# Editing a minibinder against a GK1464-like protein

The target is a GK1464-like domain-containing protein from Bacillaceae.

Target sequence: MDNISREALISEMNDTLKHMLEKYDLDDIGIFEEEGEGNRFYLGYTVRKNGEVFMIHMPFEKDENGNLARLEKSWAIESDEVDTRGYDNLDDVFNYLEMGF

Starting binder: MKLTKDEVLERAERAAREGLARFRRGAPSFEVVVPADYRKAAKRRAVKLLAQRGVYLASVRRRPGTRVLRFEASSLDQQ

A model of the two together, with the target as the first chain:
């Protein structure tokens, strides 16, 4: 149950962007974050793959110090046409995206 | 008066196009006012429009107790 600072987590994510770009053959990638209701926080990536744009993220809850606690160990995918979740890892996410587009 | 989904999406697109111009001038953020029922749709449309133009939003913030979505450029430089 170790909470992590938002900045530290984003720094780690930034270090992986090039790897993800190459591994999943993406057109482009950036960090995505969104504050939700209450202390809910969503963190992940915005990707462009084969011309289509997707947001891929996990839910967190911010504690009173601003550190993040993971709420679920699963990824969600959002776009104009897709709103689905329950992916255990990024390979599963991108397998879905390959099969759908 | 209640906005339709299409009207909310048009507002999001207009805000994103204006936001793109603001980002190119160095502004750190832009906002759009949306009904709660269409907040996700507005977010998705704005993010899509900007990403198609090579601009990736670092964060989307919602102010508590308001219908305002705030879109910010990354506080970390994108490579």
């Amino acid at each position: 149950m170790d909470n992590i600072s938002r900045e530290a987590l984003i720094s780690e994510m930034n270090d992986t962007l090039k790897h993800m770009l190459e591994k999943y053959d993406l057109d482009d990638i950036g960090i995505f974050e969104e504050e939700g209701e209450g202390n809910r926080f969503y963190l992940g990536y915005t990707v462009r793959k084969n011309g289509e744009v997707f947001m891929i993220h996990m839910p967190f809850e911010k504690d009173e110090n601003g550190n993040l606690a993971r709420l679920e160990k699963s990824w969600a995918i959002e776009s104009d046409e897709v709103d689905t979740r329950g992916y255990d890892n990024l390979d599963d996410v991108f397998n879905y995206l390959e099969m759908g587009f | 008066m209640k906005l339709t989904k299409d009207e909310v999406l048009e507002r999001a697109e207009r805000a994103a196009r204006e936001g793109l111009a603001r980002f190119r001038r160095g502004a750190p953020s832009f906002e759009v006012v949306v009904p709660a029922d269409y907040r996700k749709a507005a977010k998705r449309r704005a993010v899509k429009l900007l990403a198609q133009r090579g601009v990736y939003l670092a964060s989307v913030r919602r102010r508590p107790g308001t219908r305002v979505l705030r879109f910010e450029a990354s506080s970390l430089d994108q490579q």

All structures and effects described here come from computational prediction, not measurement.

## Arg44Glu and Leu57Phe

For Arg44Glu with Leu57Phe, predicted binding was about unchanged, and the starting design remained the incumbent. In the binder's second helix, Arg44 had formed salt bridges with target Glu78 and Asp83; glutamate instead put negative charge near target Glu78 and Asp80. Phe57, in the second strand, gained packing against target Leu17, Gly30 and Ile31, which may have offset the repulsion.

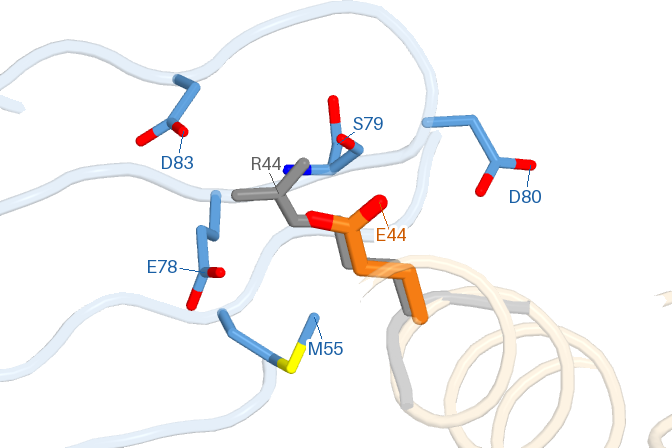
Arg44Glu beside target Met55, Glu78, Asp80 and Asp83, with the old side chain gray, the new one orange and target residues blue. Each close-up shows one of several predicted models, with close polar atoms joined by dashes; the description keeps to bonds found in a majority of the models.

## Val47Glu and Leu57Trp

With Val47Glu and Leu57Trp, the binder was predicted to grip far worse. No reliable pose emerged. Helical Val47 had rested on target Met55, a greasy partner ill suited to a carboxylate, but tryptophan's bulk could also have been responsible.

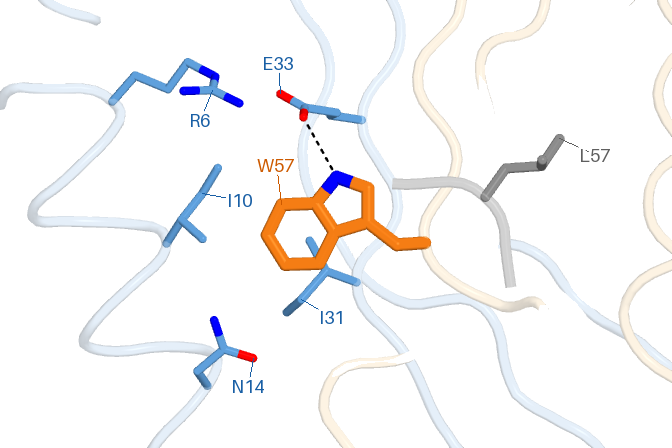
Leu57Trp with target Ile10, Asn14, Ile31 and Glu33.

## Tyr56Val and Val60Ile

For Tyr56Val with Val60Ile, computed binding was higher, and this mutant became the incumbent. Both edits lay in the second strand. Ile60 kept the backbone hydrogen bonds to target Glu33 and Glu35 and added packing on target Phe32. Val56 still touched target Thr46 but gave up tyrosine's contacts with target Asp28, Gly30 and Arg48. The pose also shifted, so neither edit could be credited alone.

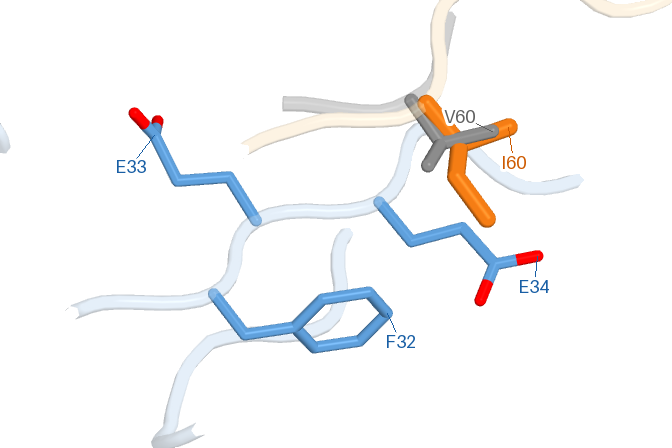
Val60Ile beside target Phe32, Glu33 and Glu34.

## Ala58Ser and Ile60Val

Ala58Ser with Ile60Val was a predicted setback. Ser58 lost alanine's backbone hydrogen bond to target Glu33, while Val60 lost its bond to target Glu35 and the packing on target Phe32 and Glu34. The pairing of binder and target strands appeared to have loosened.

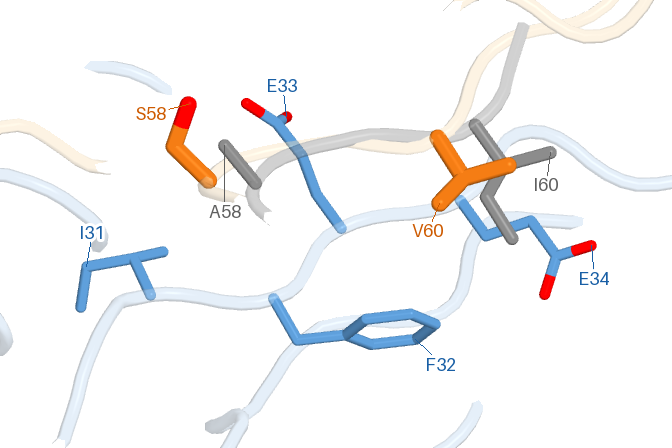
Ala58Ser and Ile60Val along target Ile31, Phe32, Glu33 and Glu34.

## Lys43Asn and Leu57Met

There was reason to expect much weaker binding from Lys43Asn with Leu57Met. From the second helix, Lys43 had formed salt bridges with target Glu34 and Glu78; the short, neutral asparagine found no lasting partner. Met57 kept a backbone hydrogen bond to target Thr46 but lost leucine's packing on target Phe32.

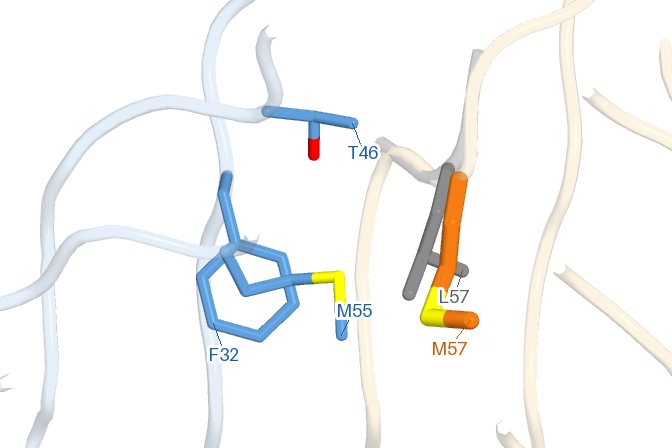
Leu57Met with target Phe32, Thr46 and Met55.

## Lys43His and Arg44Lys

Against the incumbent, Lys43His with Arg44Lys lost heavily on predicted binding. His43 merely lay against target Met55, and Lys44 against target Asp80; the salt bridges from these positions vanished. In a shifted pose, binder Arg39 and Lys40 reached target Glu78, apparently without making up the loss.

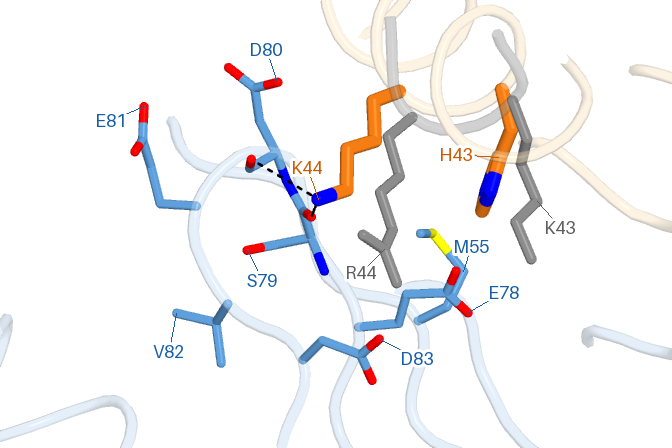
Lys43His and Arg44Lys near target Met55, Glu78, Asp80 and Asp83.

## Lys43Arg and Ser74Lys

Lys43Arg with Ser74Lys greatly weakened predicted binding. The complex could not be placed with confidence. Arginine preserved the charge at 43 in a bulkier form, while lysine replaced a loop serine that had hydrogen-bonded to target Asp28. Either might have fitted poorly.

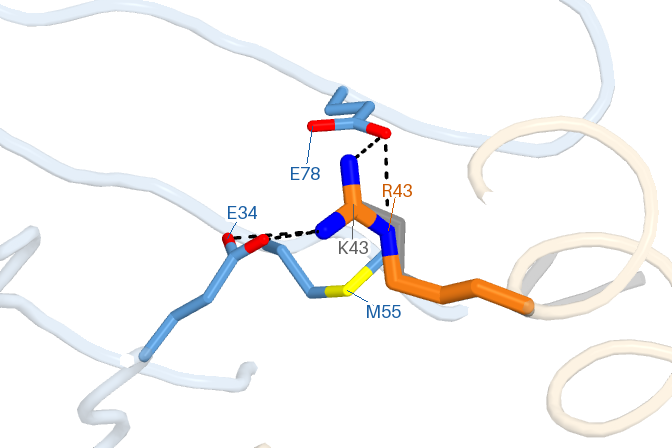
Lys43Arg with target Glu34, Met55 and Glu78.

## Ala58Leu and Leu76Met

With Ala58Leu and Leu76Met, the modelled grip was worse. Leu58 retained the backbone bond to target Glu33, and Met76, in a loop, added target Ile29 to the existing contact with target Leu21. These contacts did not explain the decline, although binder Arg61 now approached the like-charged target Arg6.

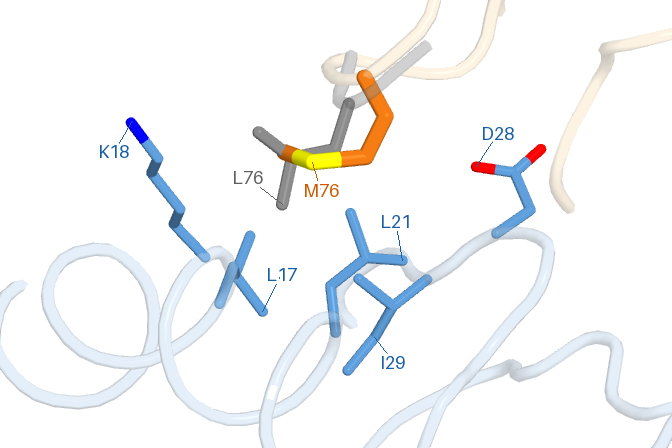
Leu76Met beside target Leu17, Leu21 and Ile29.

## Lys43Tyr and Arg62Asn

For Lys43Tyr with Arg62Asn, expected binding was far lower. Tyr43 only grazed target Glu78. In the second strand, Asn62 kept hydrogen bonds to target Glu35 and Gly36 but lost arginine's packing and salt bridge with target Glu37. Removing positive charges from an acidic surface was a plausible cause.

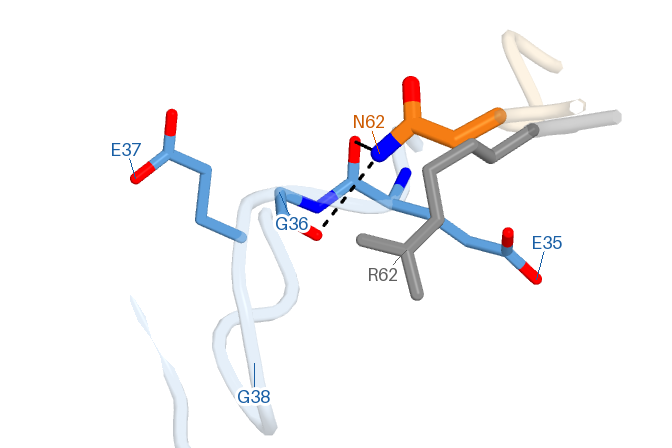
Arg62Asn beside target Glu35, Gly36 and Glu37.

## Arg45Asn and Ile60Phe

Arg45Asn with Ile60Phe amounted to a large predicted setback. Helical position 45 only brushed target Asp80, before and after. Phe60 still packed on target Phe32 and Glu34 but lost the backbone bond to target Glu35, suggesting that the ring disturbed strand pairing.

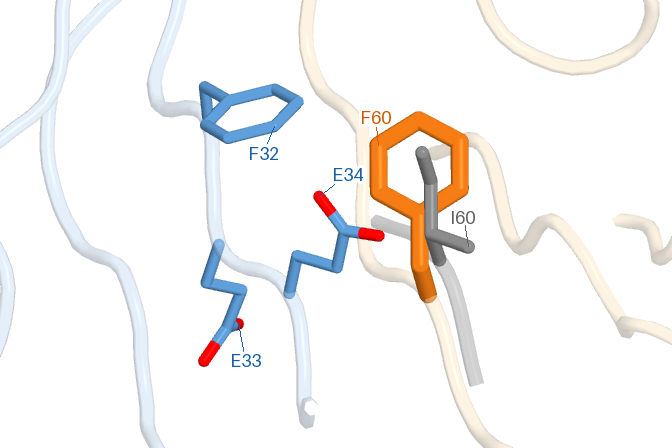
Ile60Phe against target Phe32, Glu33 and Glu34.

## Lys43Ala and Arg62Thr

Lys43Ala with Arg62Thr was expected to make binding much weaker. No dependable pose remained to inspect. These small, neutral residues could not reproduce the salt bridges from Lys43 to target Glu34 and Glu78, or from Arg62 to target Glu37.

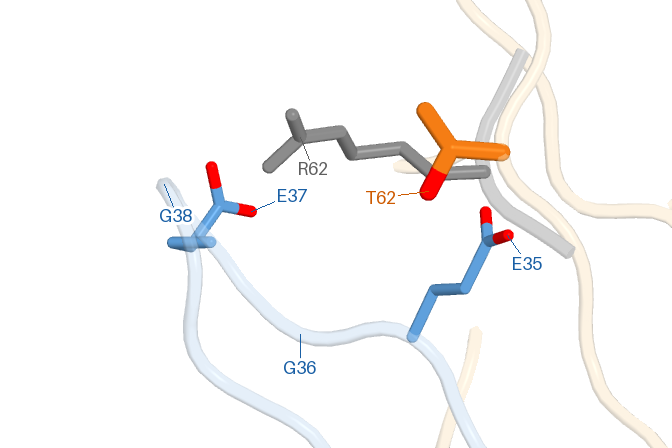
Arg62Thr, overlaid on the incumbent's pose, with target Glu35, Gly36 and Glu37.

## Ile60Val and Ser75Asn

Ile60Val with Ser75Asn likely won on predicted binding, and this mutant became the incumbent. Val60 gave up packing on target Phe32 but this time kept the backbone bonds to target Glu33 and Glu35. Loop residue Asn75, like serine, hardly touched target Leu17 and Ile29, so the contacts left the gain unexplained. Valine's different fate alongside Ser58 suggested that this serine had contributed to the earlier setback.

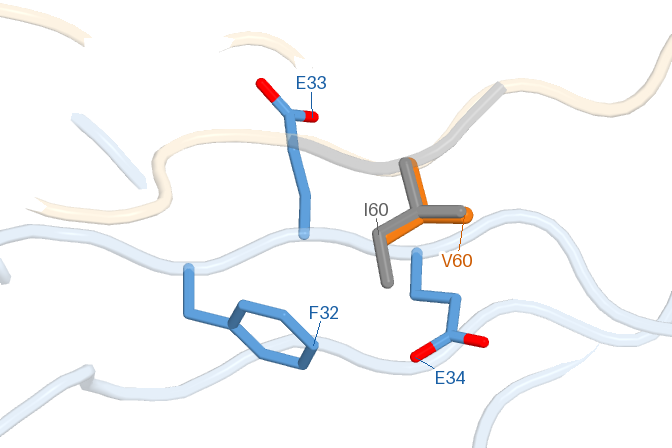
Ile60Val alongside target Phe32, Glu33 and Glu34.

## Val8Thr and Val56Phe

Val8Thr with Val56Phe greatly improved predicted binding, and both edits were carried forward. Position 8, in the first helix, made no steady target contact in either form. Val56 had only skimmed target Asp28, whereas Phe56 lay across target Asp28, Ile29, Gly30 and Thr46. Glycine's lack of a side chain can leave room for a flat ring, making Phe56 the likelier contributor. Binder Asn75 also gained a hydrogen bond to target Asn14.

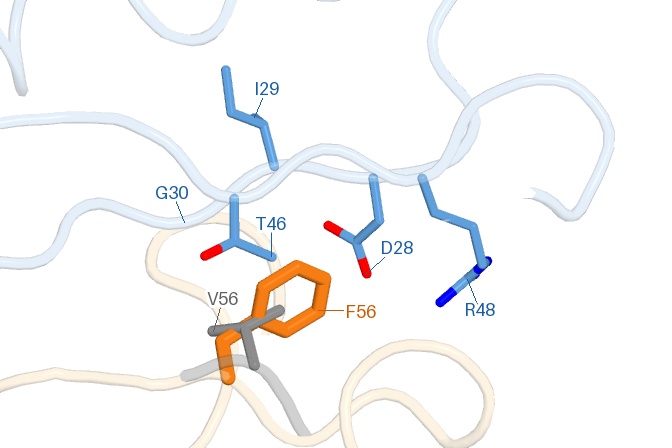
Val56Phe over target Asp28, Ile29, Gly30 and Thr46.

## Arg44Pro and Phe56Ile

With Arg44Pro and Phe56Ile, the binder's computed grip was far worse. Pro44 touched target Ser79 and Asp80 but lost arginine's salt bridges to target Glu78 and Asp83; proline also tends to distort helices. Ile56 kept most of the ring's partners but no longer covered target Gly30.

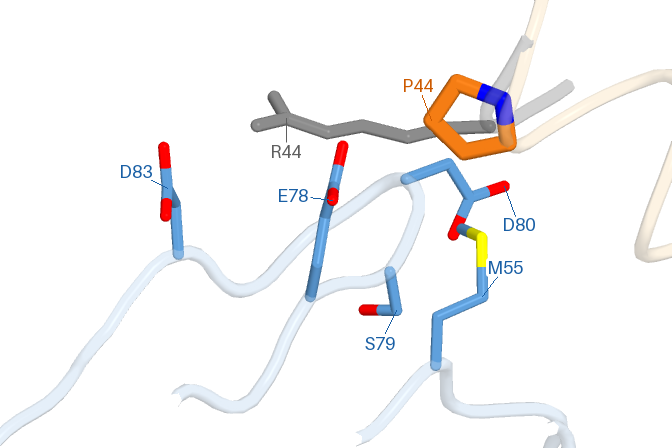
Arg44Pro near target Met55, Glu78, Ser79, Asp80 and Asp83.

## Phe56Trp and Ser59Val

For Phe56Trp with Ser59Val, modelled binding was much lower. Trp56 held none of phenylalanine's contacts, perhaps being too large for the site. Val59 packed on target Glu33, which serine had scarcely reached, but farther along the strand binder Arg62 lost its hydrogen bonds to target Glu35, Gly36 and Gly38.

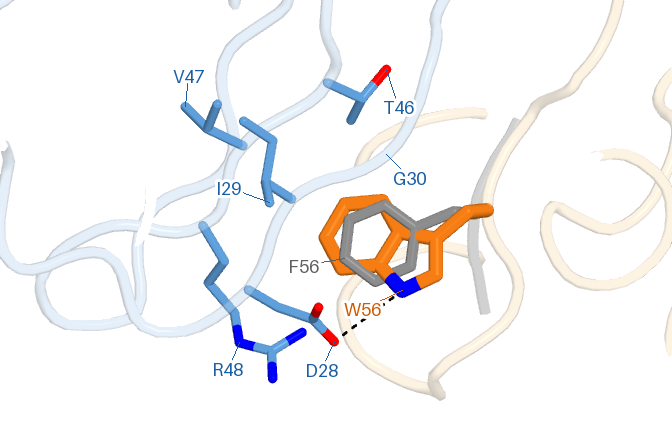
Phe56Trp with target Asp28, Ile29, Gly30 and Thr46.

## Phe56His and Asn75Ile

Phe56His with Asn75Ile was a major predicted setback. The smaller, polar His56 hydrogen-bonded to target Asp28 and still covered Gly30, but left target Ile29 and Thr46. Asn75 had packed on target Leu17 and hydrogen-bonded to target Asn14 and the Ile31 backbone. Isoleucine, lacking a polar side chain, kept none of this.

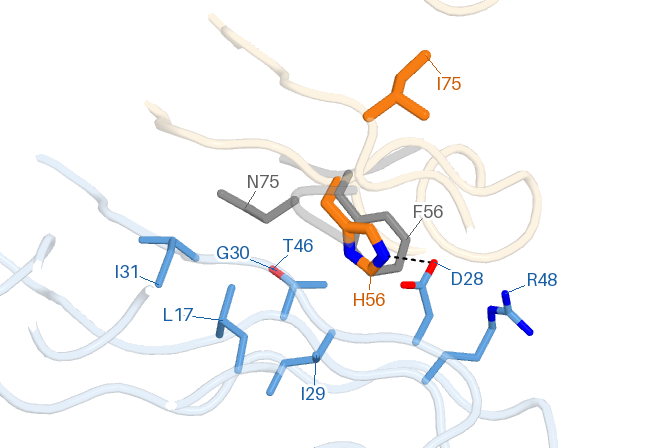
Phe56His and Asn75Ile with target Leu17, Asp28, Gly30, Ile31 and Thr46.

## Lys43Asn and Arg61Asp

There was reason to expect weaker binding from Lys43Asn with Arg61Asp. Asn43 again forfeited the salt bridges to target Glu34 and Glu78. In the second strand, Arg61 had packed on target Glu35; aspartate set a like charge beside it. Both edits probably reduced the charge match.

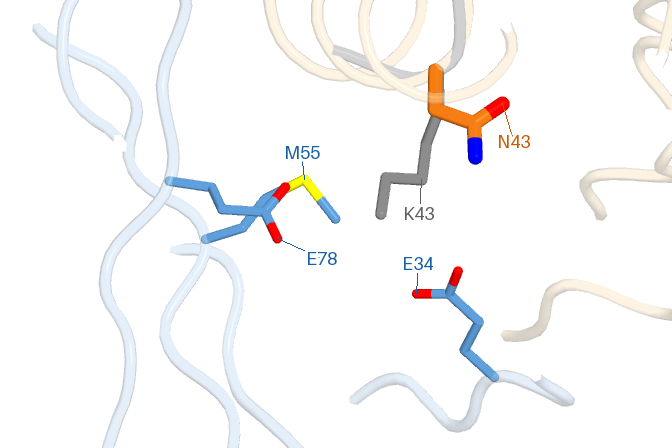
Lys43Asn near target Glu34, Met55 and Glu78.

## What the target wants from a binder

The best design was the Val8Thr and Val56Phe mutant, which differed from the start by Val8Thr, Tyr56Phe and Ser75Asn. It was predicted to bind far better than the start, with a confidently modelled interface.

Final binder: MKLTKDETLERAERAAREGLARFRRGAPSFEVVVPADYRKAAKRRAVKLLAQRGVFLASVRRRPGTRVLRFEASNLDQQ

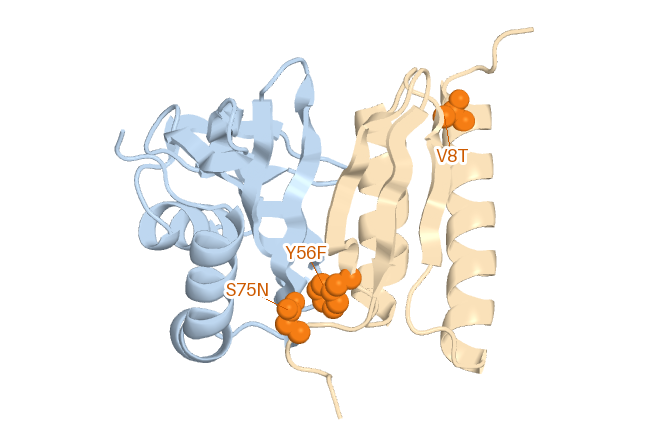
The whole final complex, with the target pale blue, the binder pale orange and side chains that differ from the start as orange spheres.

The predictions favored a binder strand paired with target Glu33 and Glu35, with alanine at 58 and valine or isoleucine at 60. Beside these, they favored phenylalanine at 56, lying over target Gly30. Binder Val47 and Leu57 supplied hydrophobic contact with target Met55 and Phe32, while Ser74 and Asn75 offered compact hydrogen-bonding groups to target Asp28 and Asn14.

They also favored positive side chains facing the acidic surface: binder Lys43 toward Glu34 and Glu78, Arg44 toward Glu78 and Asp83, and Arg61 and Arg62 near Glu35 and Glu37. Every mutant that replaced Lys43 fared worse, even with arginine, whereas one that reversed the charge at 44 tied.

Changes to avoid, on these predictions, included tryptophan at 56 or 57, phenylalanine at 60, proline at 44 and acidic residues at 47 or 61. Because edits always came in pairs, each single-residue preference remained an inference.